Researcher: The target is an Arm DNA-binding domain-containing protein from Bacteroidales: MATLKLTIFKAKVLKNGRHKIRVAVCHKRETSYIVTNFIIDSESQFKNGQVVKRPDASIMNTKLRNLLNEYQEALDSIKNPSLYDCSQLKNLIVHRCQSNTCPSFKEVSTTYVHIHQC

The starting antibody Fv, with heavy (HC) and light (LC) chains each numbered sequentially, is: VH: QVQLVQSGAEVKKPGSSVKVSCKASGGIFSNYGYSWVRQAPGQGLEWMGGIKPLFGFINYAQKFQGRVTITADESTSTAYMELSSLRSEDTAVYYCARSELGRSGGGLSYWGRGTLVTVSS VL: DIQMTQSPSTLSASVGDRVTITCRASEGIEDWLAWYQQKPGKAPKLLIYKASNLQSGVPSRFSGSRSGTEFTLTISSLQPDDFATYYCQQYYNSPFTFGGGTKVEIK

Modelled complex:
């Protein structure tokens, strides 16, 4: 069963020390990542899947929950997820949020290695 | 109450650029998609592009690729459309419109009143 | 790009008439089609989404249907408020193209 959760890469920072929040797509014991536009100032502002220790944390968490819900809805619309590897499933989820089509997937280069097991 | 308030009419010379704003109210700005649709005098509707701020997704009609830039400013709840290298055939009313996200979302359910852009030498 | 062919381009009708407007998509778009009404000097107004769903606040005399790639907007009994231009739009795949429009005029 594929799962979605919010995460950060503690060692990967933007040029001013900030972190992008990502959606981890876990499927078939592999993980692929969707980069979001949500940025926190340090890793101490992300705990237990939520933004903390900033004045706008409540608003950010509401938007992140809505984003995660939209990706979950896209995942739930895929009839046979077992036909896809993790990278393919991630790409399909993203495409369904951009458009309403179910496109042919091109072969996908696997650039993400097992970072976290599900 | 949902409102999409657009910037005022503009008169432009060929070769210049125009940037139209669309300030949204009603709901959380990033929970929606925003599209730009134009209509030349006496003509039909033409979809130019759109933005989904929650995801950072931006799509352009290929006809406008390279001339149109669509952006959004979360802090002011405002979407923008900039069209460069203007020609006389770009004279039109430019609408912004809002849609729901997701598979239960519909078409463009709320529209601004439009912004007339006139391109004349 | 998905082309939307809308017909007729102009339609003359009387109050009380049943009016039918057609859009054909150049390829499959499932149910991802909307219908809009536009009056002169006004922004378009959404009538129908997902081919057959009536938008909130739209009178029940409006209905939409699909057969394959052919979509129909029907006004069961035309009212004075319904004289306007009608557009279809596919929102299956970008660019989300409109049909050419149908002007419904008083006979």
């Amino acid at each position: 069963m594929a799962t979605l959760k919010l995460t950060i890469f503690k060692a990967k920072v933007l040029k001013n020390g900030r972190h992008k929040i990502r959606v981890a797509v876990c499927h078939k014991r592999e993980t692929s990542y969707i980069v979001t536009n949500f940025i926190i100032d340090s890793e101490s502002q992300f705990k237990n899947g939520q933004v903390v220790k900033r004045p706008d944390a409540s608003i950010m968490n509401t938007k992140l929950r809505n984003l995660l819900n939209e990706y979950q809805e896209a995942l739930d619309s895929i009839k046979n997820p077992s036909l896809y590897d993790c990278s393919q499933l991630k790409n399909l989820i993203v495409h369904r949020c951009q458009s309403n089509t179910c496109p042919s997937f091109k072969e996908v280069s696997t650039t993400y290695v097992h970072i976290h097991q599900c | 109450q949902v409102q999409l308030v657009q910037s005022g009419a503009e008169v432009k010379k060929p070769g210049s650029s125009v940037k139209v704003s669309c300030k949204a109210s009603g709901g959380i700005f990033s929970n929606y998609g925003y599209s730009w649709v134009r209509q030349a005098p006496g003509q039909g509707l033409e979809w130019m592009g759109g933005i989904k701020p929650l995801f950072g997704f931006i799509n352009y009609a290929q006809k406008f690729q390279g001339r149109v830039t669509i952006t959004a400013d979360e802090s002011t709840s405002t979407a923008y459309m900039e069209l460069s290298s203007l020609r006389s055939e770009d004279t039109a009313v430019y609408y912004c419109a809002r849609s729901e996200l997701g598979r239960s979302g519909g078409g463009l359910s709320y529209w601004g009143r439009g912004t007339l852009v006139t391109v004349s030498s | 790009d998905i082309q939307m062919t809308q017909s007729p381009s102009t339609l003359s009708a009387s109050v009380g008439d049943r009016v039918t407007i057609t859009c054909r998509a150049s390829e499959g778009i499932e149910d991802w089609l909307a219908w809009y009404q536009q009056k002169p000097g006004k922004a378009p107004k959404l009538l129908i989404y997902k081919a057959s769903n009536l938008q909130s606040g739209v009178p029940s005399r409006f209905s939409g249907s699909r057969s394959g790639t052919e979509f129909t907007l029907t006004i069961s009994s035309l009212q004075p408020d319904d004289f306007a231009t009608y557009y279809c739009q596919q929102y299956y795949n970008s660019p989300f193209t409109f049909g050419g429009g149908t002007k419904v005029e008083i006979k």

Modeller: All structures and binding effects here are computational predictions, not experimental measurements.

Researcher: The first trial pairs HC L54F with HC R103S. L54, in CDR-H2, rests against target F38, K63, N66 and L67, while R103, in CDR-H3, contacts E73 and S77 near the like-charged R96. True or false: binding changes very little.

Modeller: False; predicted binding deteriorates sharply, and no reliable pose emerges. Phenylalanine may crowd the site, or serine may sacrifice useful packing.

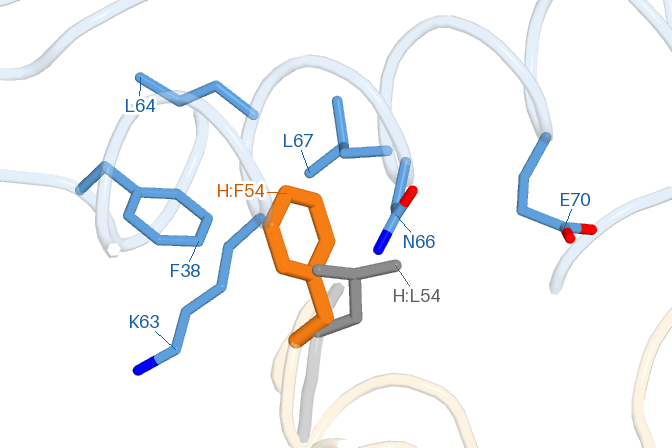
HC L54F overlaid on the earlier pose near target F38, K63, N66 and L67, with the old side chain gray, the new orange and target residues blue. Here and below, any dashes link polar atoms that lie close in one sampled model; the text goes by what most predictions agree on, which may be fewer bonds.

Researcher: LC W32, in CDR-L1, lies against target N100. Does W32T disrupt association?

Modeller: No, predicted association is essentially unaffected. Threonine makes no lasting contact, while HC N59 gains a hydrogen bond to the backbone of target Q98. The large ring seems dispensable here.

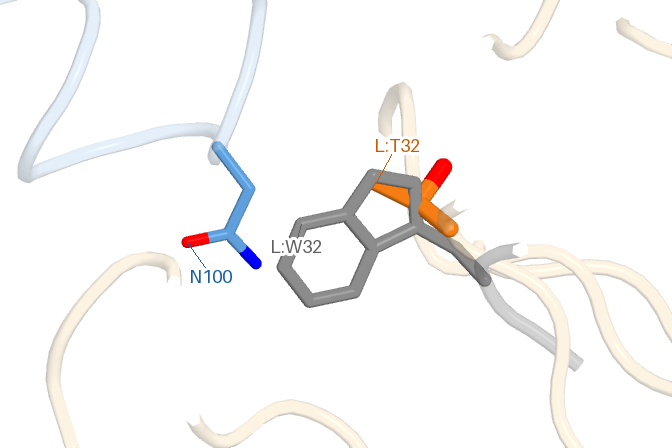
LC W32T beside target N100.

Researcher: LC Y92, in CDR-L3, packs against target N100 and T101 and bonds backbone to backbone with N100. Would Y92F lose grip?

Modeller: No, its modelled grip stays about the same. Those contacts all persist, suggesting the hydroxyl adds little.

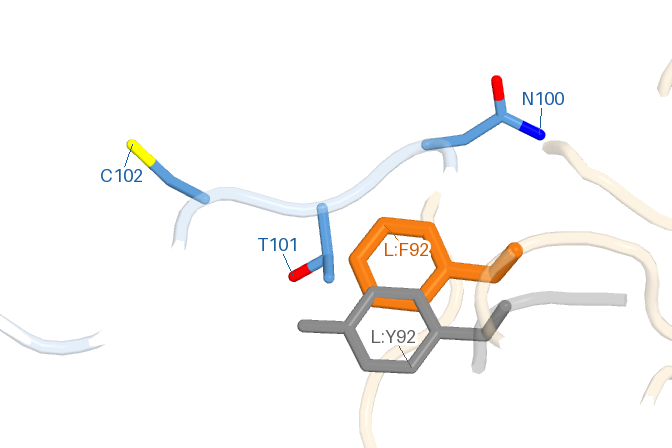
LC Y92F with target N100, T101 and C102.

Researcher: HC S30, in CDR-H1, only grazes target K63. True or false: S30F changes binding very little.

Modeller: False; predicted binding improves, and this becomes the incumbent. The ring packs against K63, probably covering the lysine's hydrocarbon stem as serine cannot.

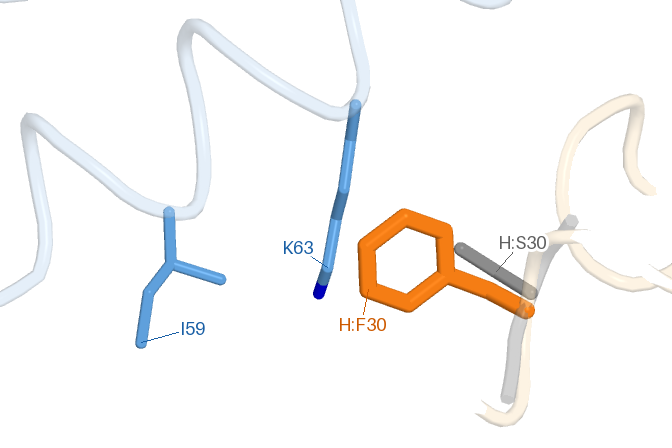
HC S30F with target I59 and K63.

Researcher: HC G56, in CDR-H2, brushes target N37. Does G56L disrupt association relative to the incumbent?

Modeller: Yes, association is predicted to weaken, even though leucine packs against N37. The loop may need glycine's backbone freedom, or polar N37 may be a poor partner for leucine.

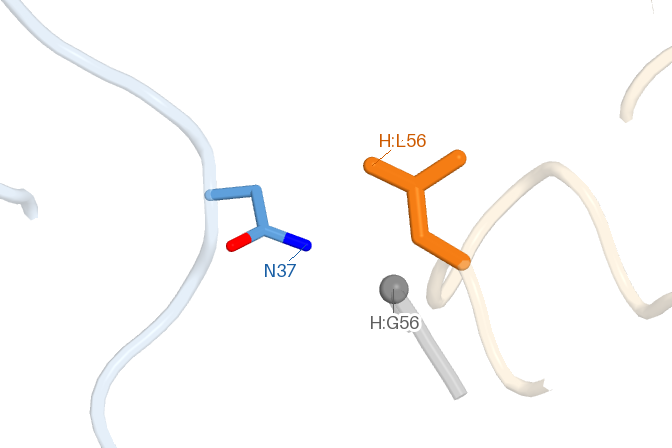
HC G56L beside target N37.

Researcher: HC L101, in CDR-H3, has only marginal contact with target E70. Would L101P lose grip?

Modeller: No, the expected grip is about the same, and the incumbent stays. Proline also just skims E70, but the pose shifts. LC E30 gains a salt bridge with target R96 and LC N93 a hydrogen bond to H95, perhaps offsetting the contacts that LC W32, Y91 and Y92 lose with N100.

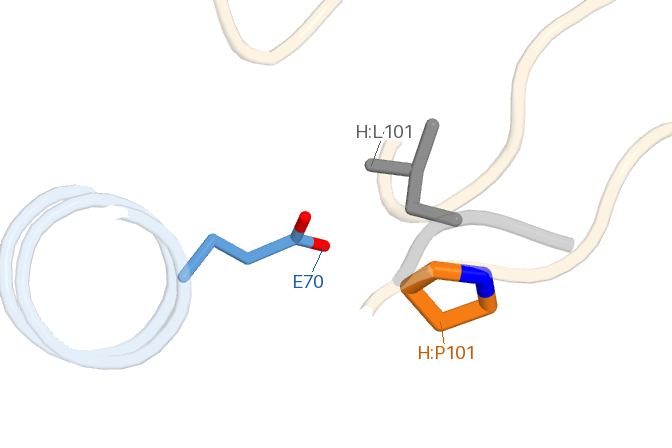
HC L101P beside target E70.

Researcher: HC N59, in CDR-H2, hydrogen-bonds to target Q98. True or false: N59T changes binding very little.

Modeller: True, according to the prediction. Threonine keeps no stable contact, so that bond is probably worth little, as is common where water competes.

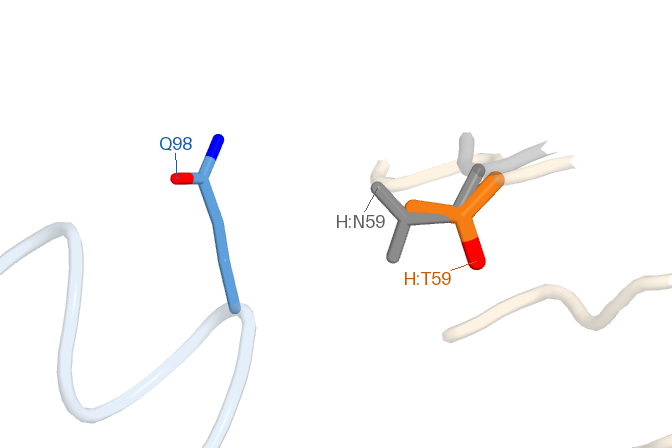
HC N59T beside target Q98.

Researcher: HC F57, in CDR-H2, sits against target V94, C97 and Q98, and the backbone of LC Y91, in CDR-L3, bonds to N100. Does combining HC F57H with LC Y91I disrupt association?

Modeller: Yes, modelled association suffers. Isoleucine keeps the backbone bond. Histidine packs and hydrogen-bonds with Q98 but leaves V94 and C97. Losing that nonpolar contact is a plausible cause, though neither change is isolated.

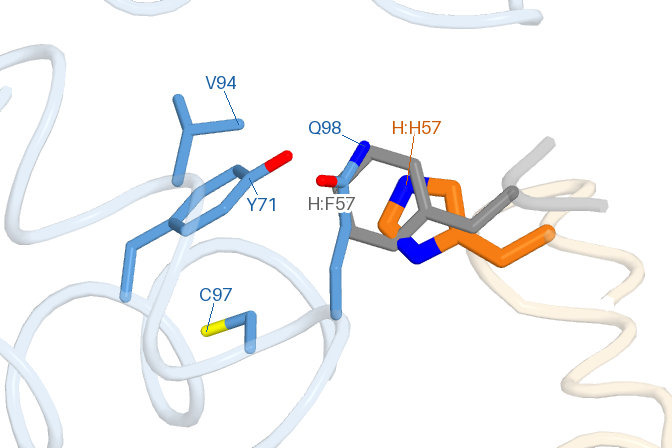
HC F57H with target Y71, V94, C97 and Q98.

Researcher: HC L54 nestles against target K63, N66 and L67, and the backbone of HC G102, in CDR-H3, bonds to E70. Would a variant with L54D and G102Y lose grip?

Modeller: Yes, its predicted grip loosens greatly, with no dependable pose. Burying a charge against L67 could be costly, as could forcing a ring into glycine's place. Either might be responsible.

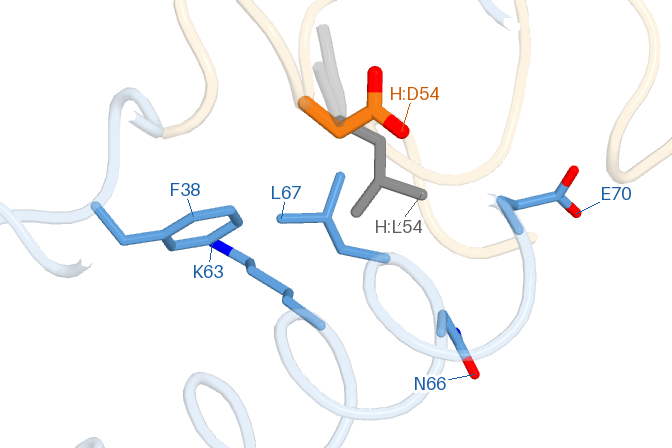
HC L54D overlaid on the earlier pose near target F38, K63, N66, L67 and E70.

Researcher: LC S94, in CDR-L3, lightly touches target S99. True or false: S94L changes binding very little.

Modeller: False; computed binding improves, so S94L joins HC S30F in the incumbent. Leucine only grazes target Q98 and S99, so the contacts don't readily explain the gain.

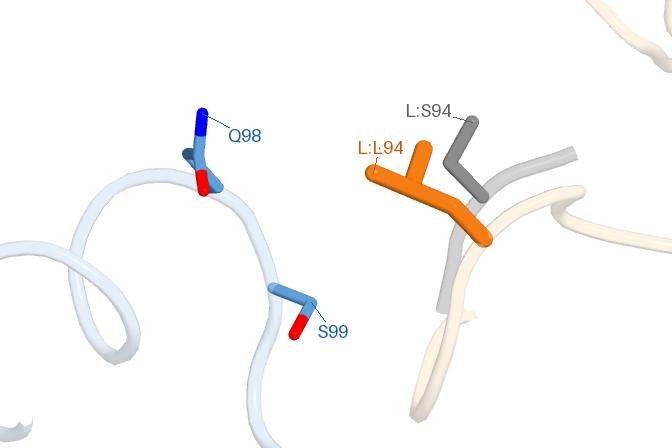
LC S94L with target Q98 and S99.

Researcher: HC G105, in CDR-H3, has no regular target contact, while LC Y92 now both packs and forms backbone bonds with target N100 and T101. Does HC G105A with LC Y92R disrupt association?

Modeller: No, predicted association hardly moves, and neither change is kept. Alanine stays out of contact. Arginine retains the backbone bonds and adds a hydrogen bond to T101, but no longer packs against N100, possibly an even trade.

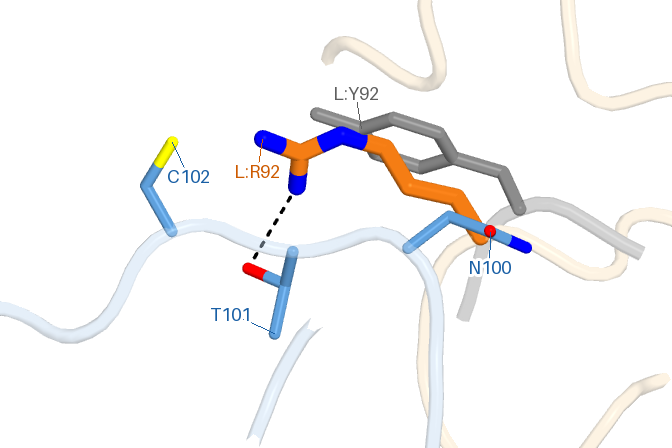
LC Y92R with target N100, T101 and C102.

Researcher: HC S109, in CDR-H3, also lacks a consistent target contact. Would pairing HC S109T with LC Y92R, again replacing the tyrosine at target N100 and T101, loosen the grip?

Modeller: No, the modelled grip tightens, and both changes enter the incumbent. Threonine stays off the target, but the pose shifts. LC R92 packs against target P103 and bonds through its backbone to S99, LC W32 moves from N100 to T101, and HC R103 bonds to E73 and leaves the like-charged R96. That reseating may explain the gain, but neither change earns credit alone.

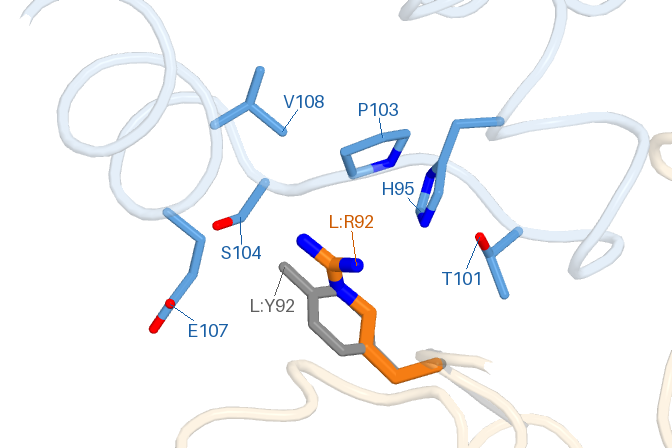
LC Y92R, with the old binder overlaid on the new pose, near target H95, T101, P103 and S104.

Researcher: HC G56 still brushes target N37, and LC R92 contacts S99 and P103. True or false: HC G56R with LC R92G changes binding very little.

Modeller: False; predicted binding deteriorates. In a shifted pose, HC R56 packs against N37 and LC G92 forms backbone bonds with N100 and T101. Packing against target P103 disappears, as does that of HC F30 with F38, HC F57 with V94 and LC F96 with S99. Those losses probably outweigh the new bonds.

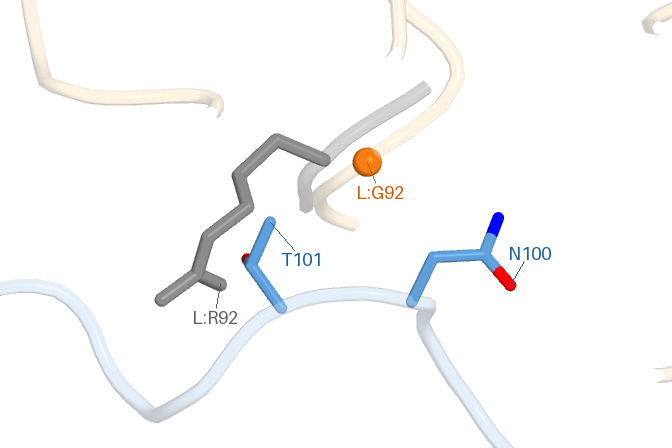
LC R92G, with the old binder overlaid on the new pose, near target N100 and T101.

Researcher: HC F55, in CDR-H2, lies among target L67, E70, Y71 and C97, next to HC G56 at N37. Does F55Y with G56H disrupt association?

Modeller: Yes, severely, in the prediction. Tyrosine keeps the same partners and histidine packs against N37, but HC F30 loses F38 and HC F57 loses V94. A buried hydroxyl may hurt, although every variant replacing G56 fares worse, which also casts suspicion on the histidine.

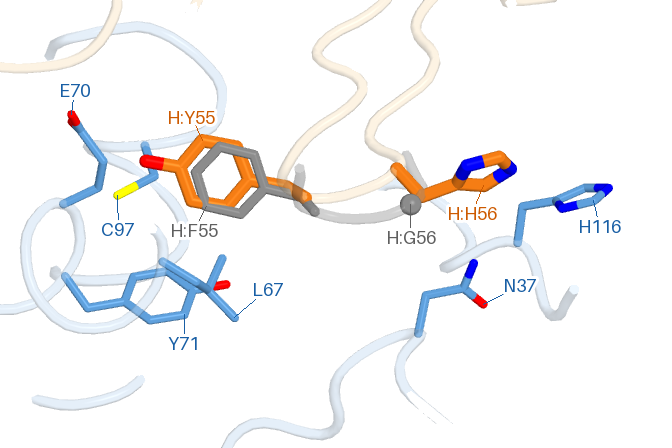
HC F55Y and G56H with target N37, L67, E70, Y71 and C97.

Researcher: HC N31, in CDR-H1, now scarcely reaches target N66. Would N31S lose grip?

Modeller: Yes, its expected grip loosens. Serine's contact with N66 is equally faint, but the pose shifts: HC F30 leaves F38, LC W32 slips from T101 to N100, and HC R103 returns near R96. Asparagine may help position the binder indirectly.

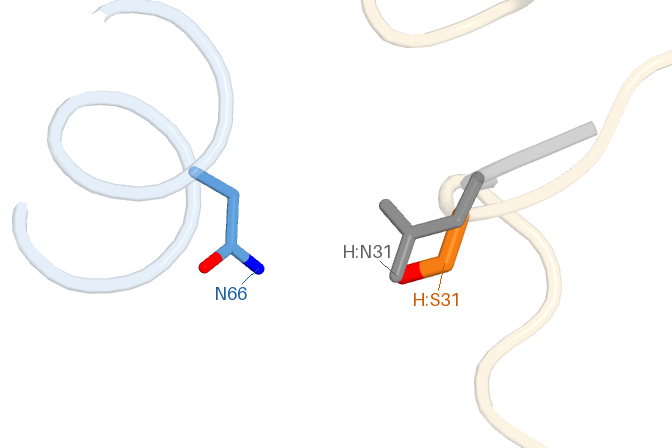
HC N31S beside target N66.

Researcher: Which design is best overall?

Modeller: The one carrying HC S30F and S109T with LC Y92R and S94L, predicted to bind far better than the start: VH: QVQLVQSGAEVKKPGSSVKVSCKASGGIFFNYGYSWVRQAPGQGLEWMGGIKPLFGFINYAQKFQGRVTITADESTSTAYMELSSLRSEDTAVYYCARSELGRSGGGLTYWGRGTLVTVSS VL: DIQMTQSPSTLSASVGDRVTITCRASEGIEDWLAWYQQKPGKAPKLLIYKASNLQSGVPSRFSGSRSGTEFTLTISSLQPDDFATYYCQQYRNLPFTFGGGTKVEIK

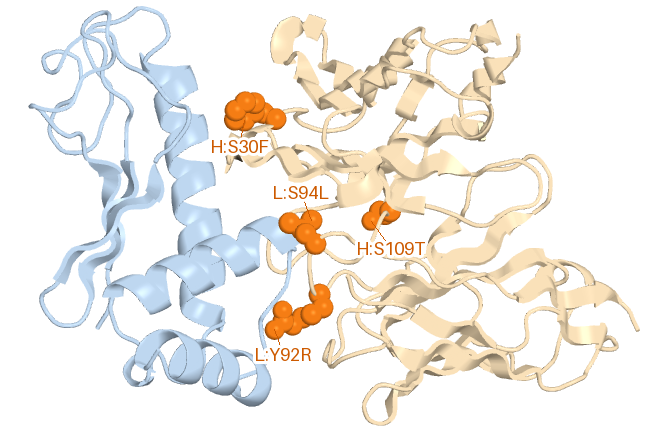
The final complex, target pale blue and binder pale orange, with side chains that differ from the start as orange spheres.

Researcher: What does this target want from a binder?

Modeller: The predictions favor a nonpolar heavy-chain core: F30 against target F38 and K63, L54 against N66 and L67, F55 among L67, E70, Y71 and C97, and F57 against V94, C97 and Q98. Around it, HC E74 forms a salt bridge with K63, HC K52 bonds to the C97 and Q98 backbone, and the backbones of HC G102 and R103 bond to E70 and E73.

On the light chain, they favor leucine at 94 against target Q98, and arginine at 92 against P103 when accompanied by HC T109. HC 59, HC 101 and LC 32 appear more tolerant.

They argue against replacing HC G56 or shortening HC N31. Polar or larger substitutes at HC 54, 55 and 57 also look risky, though that evidence comes only from paired changes.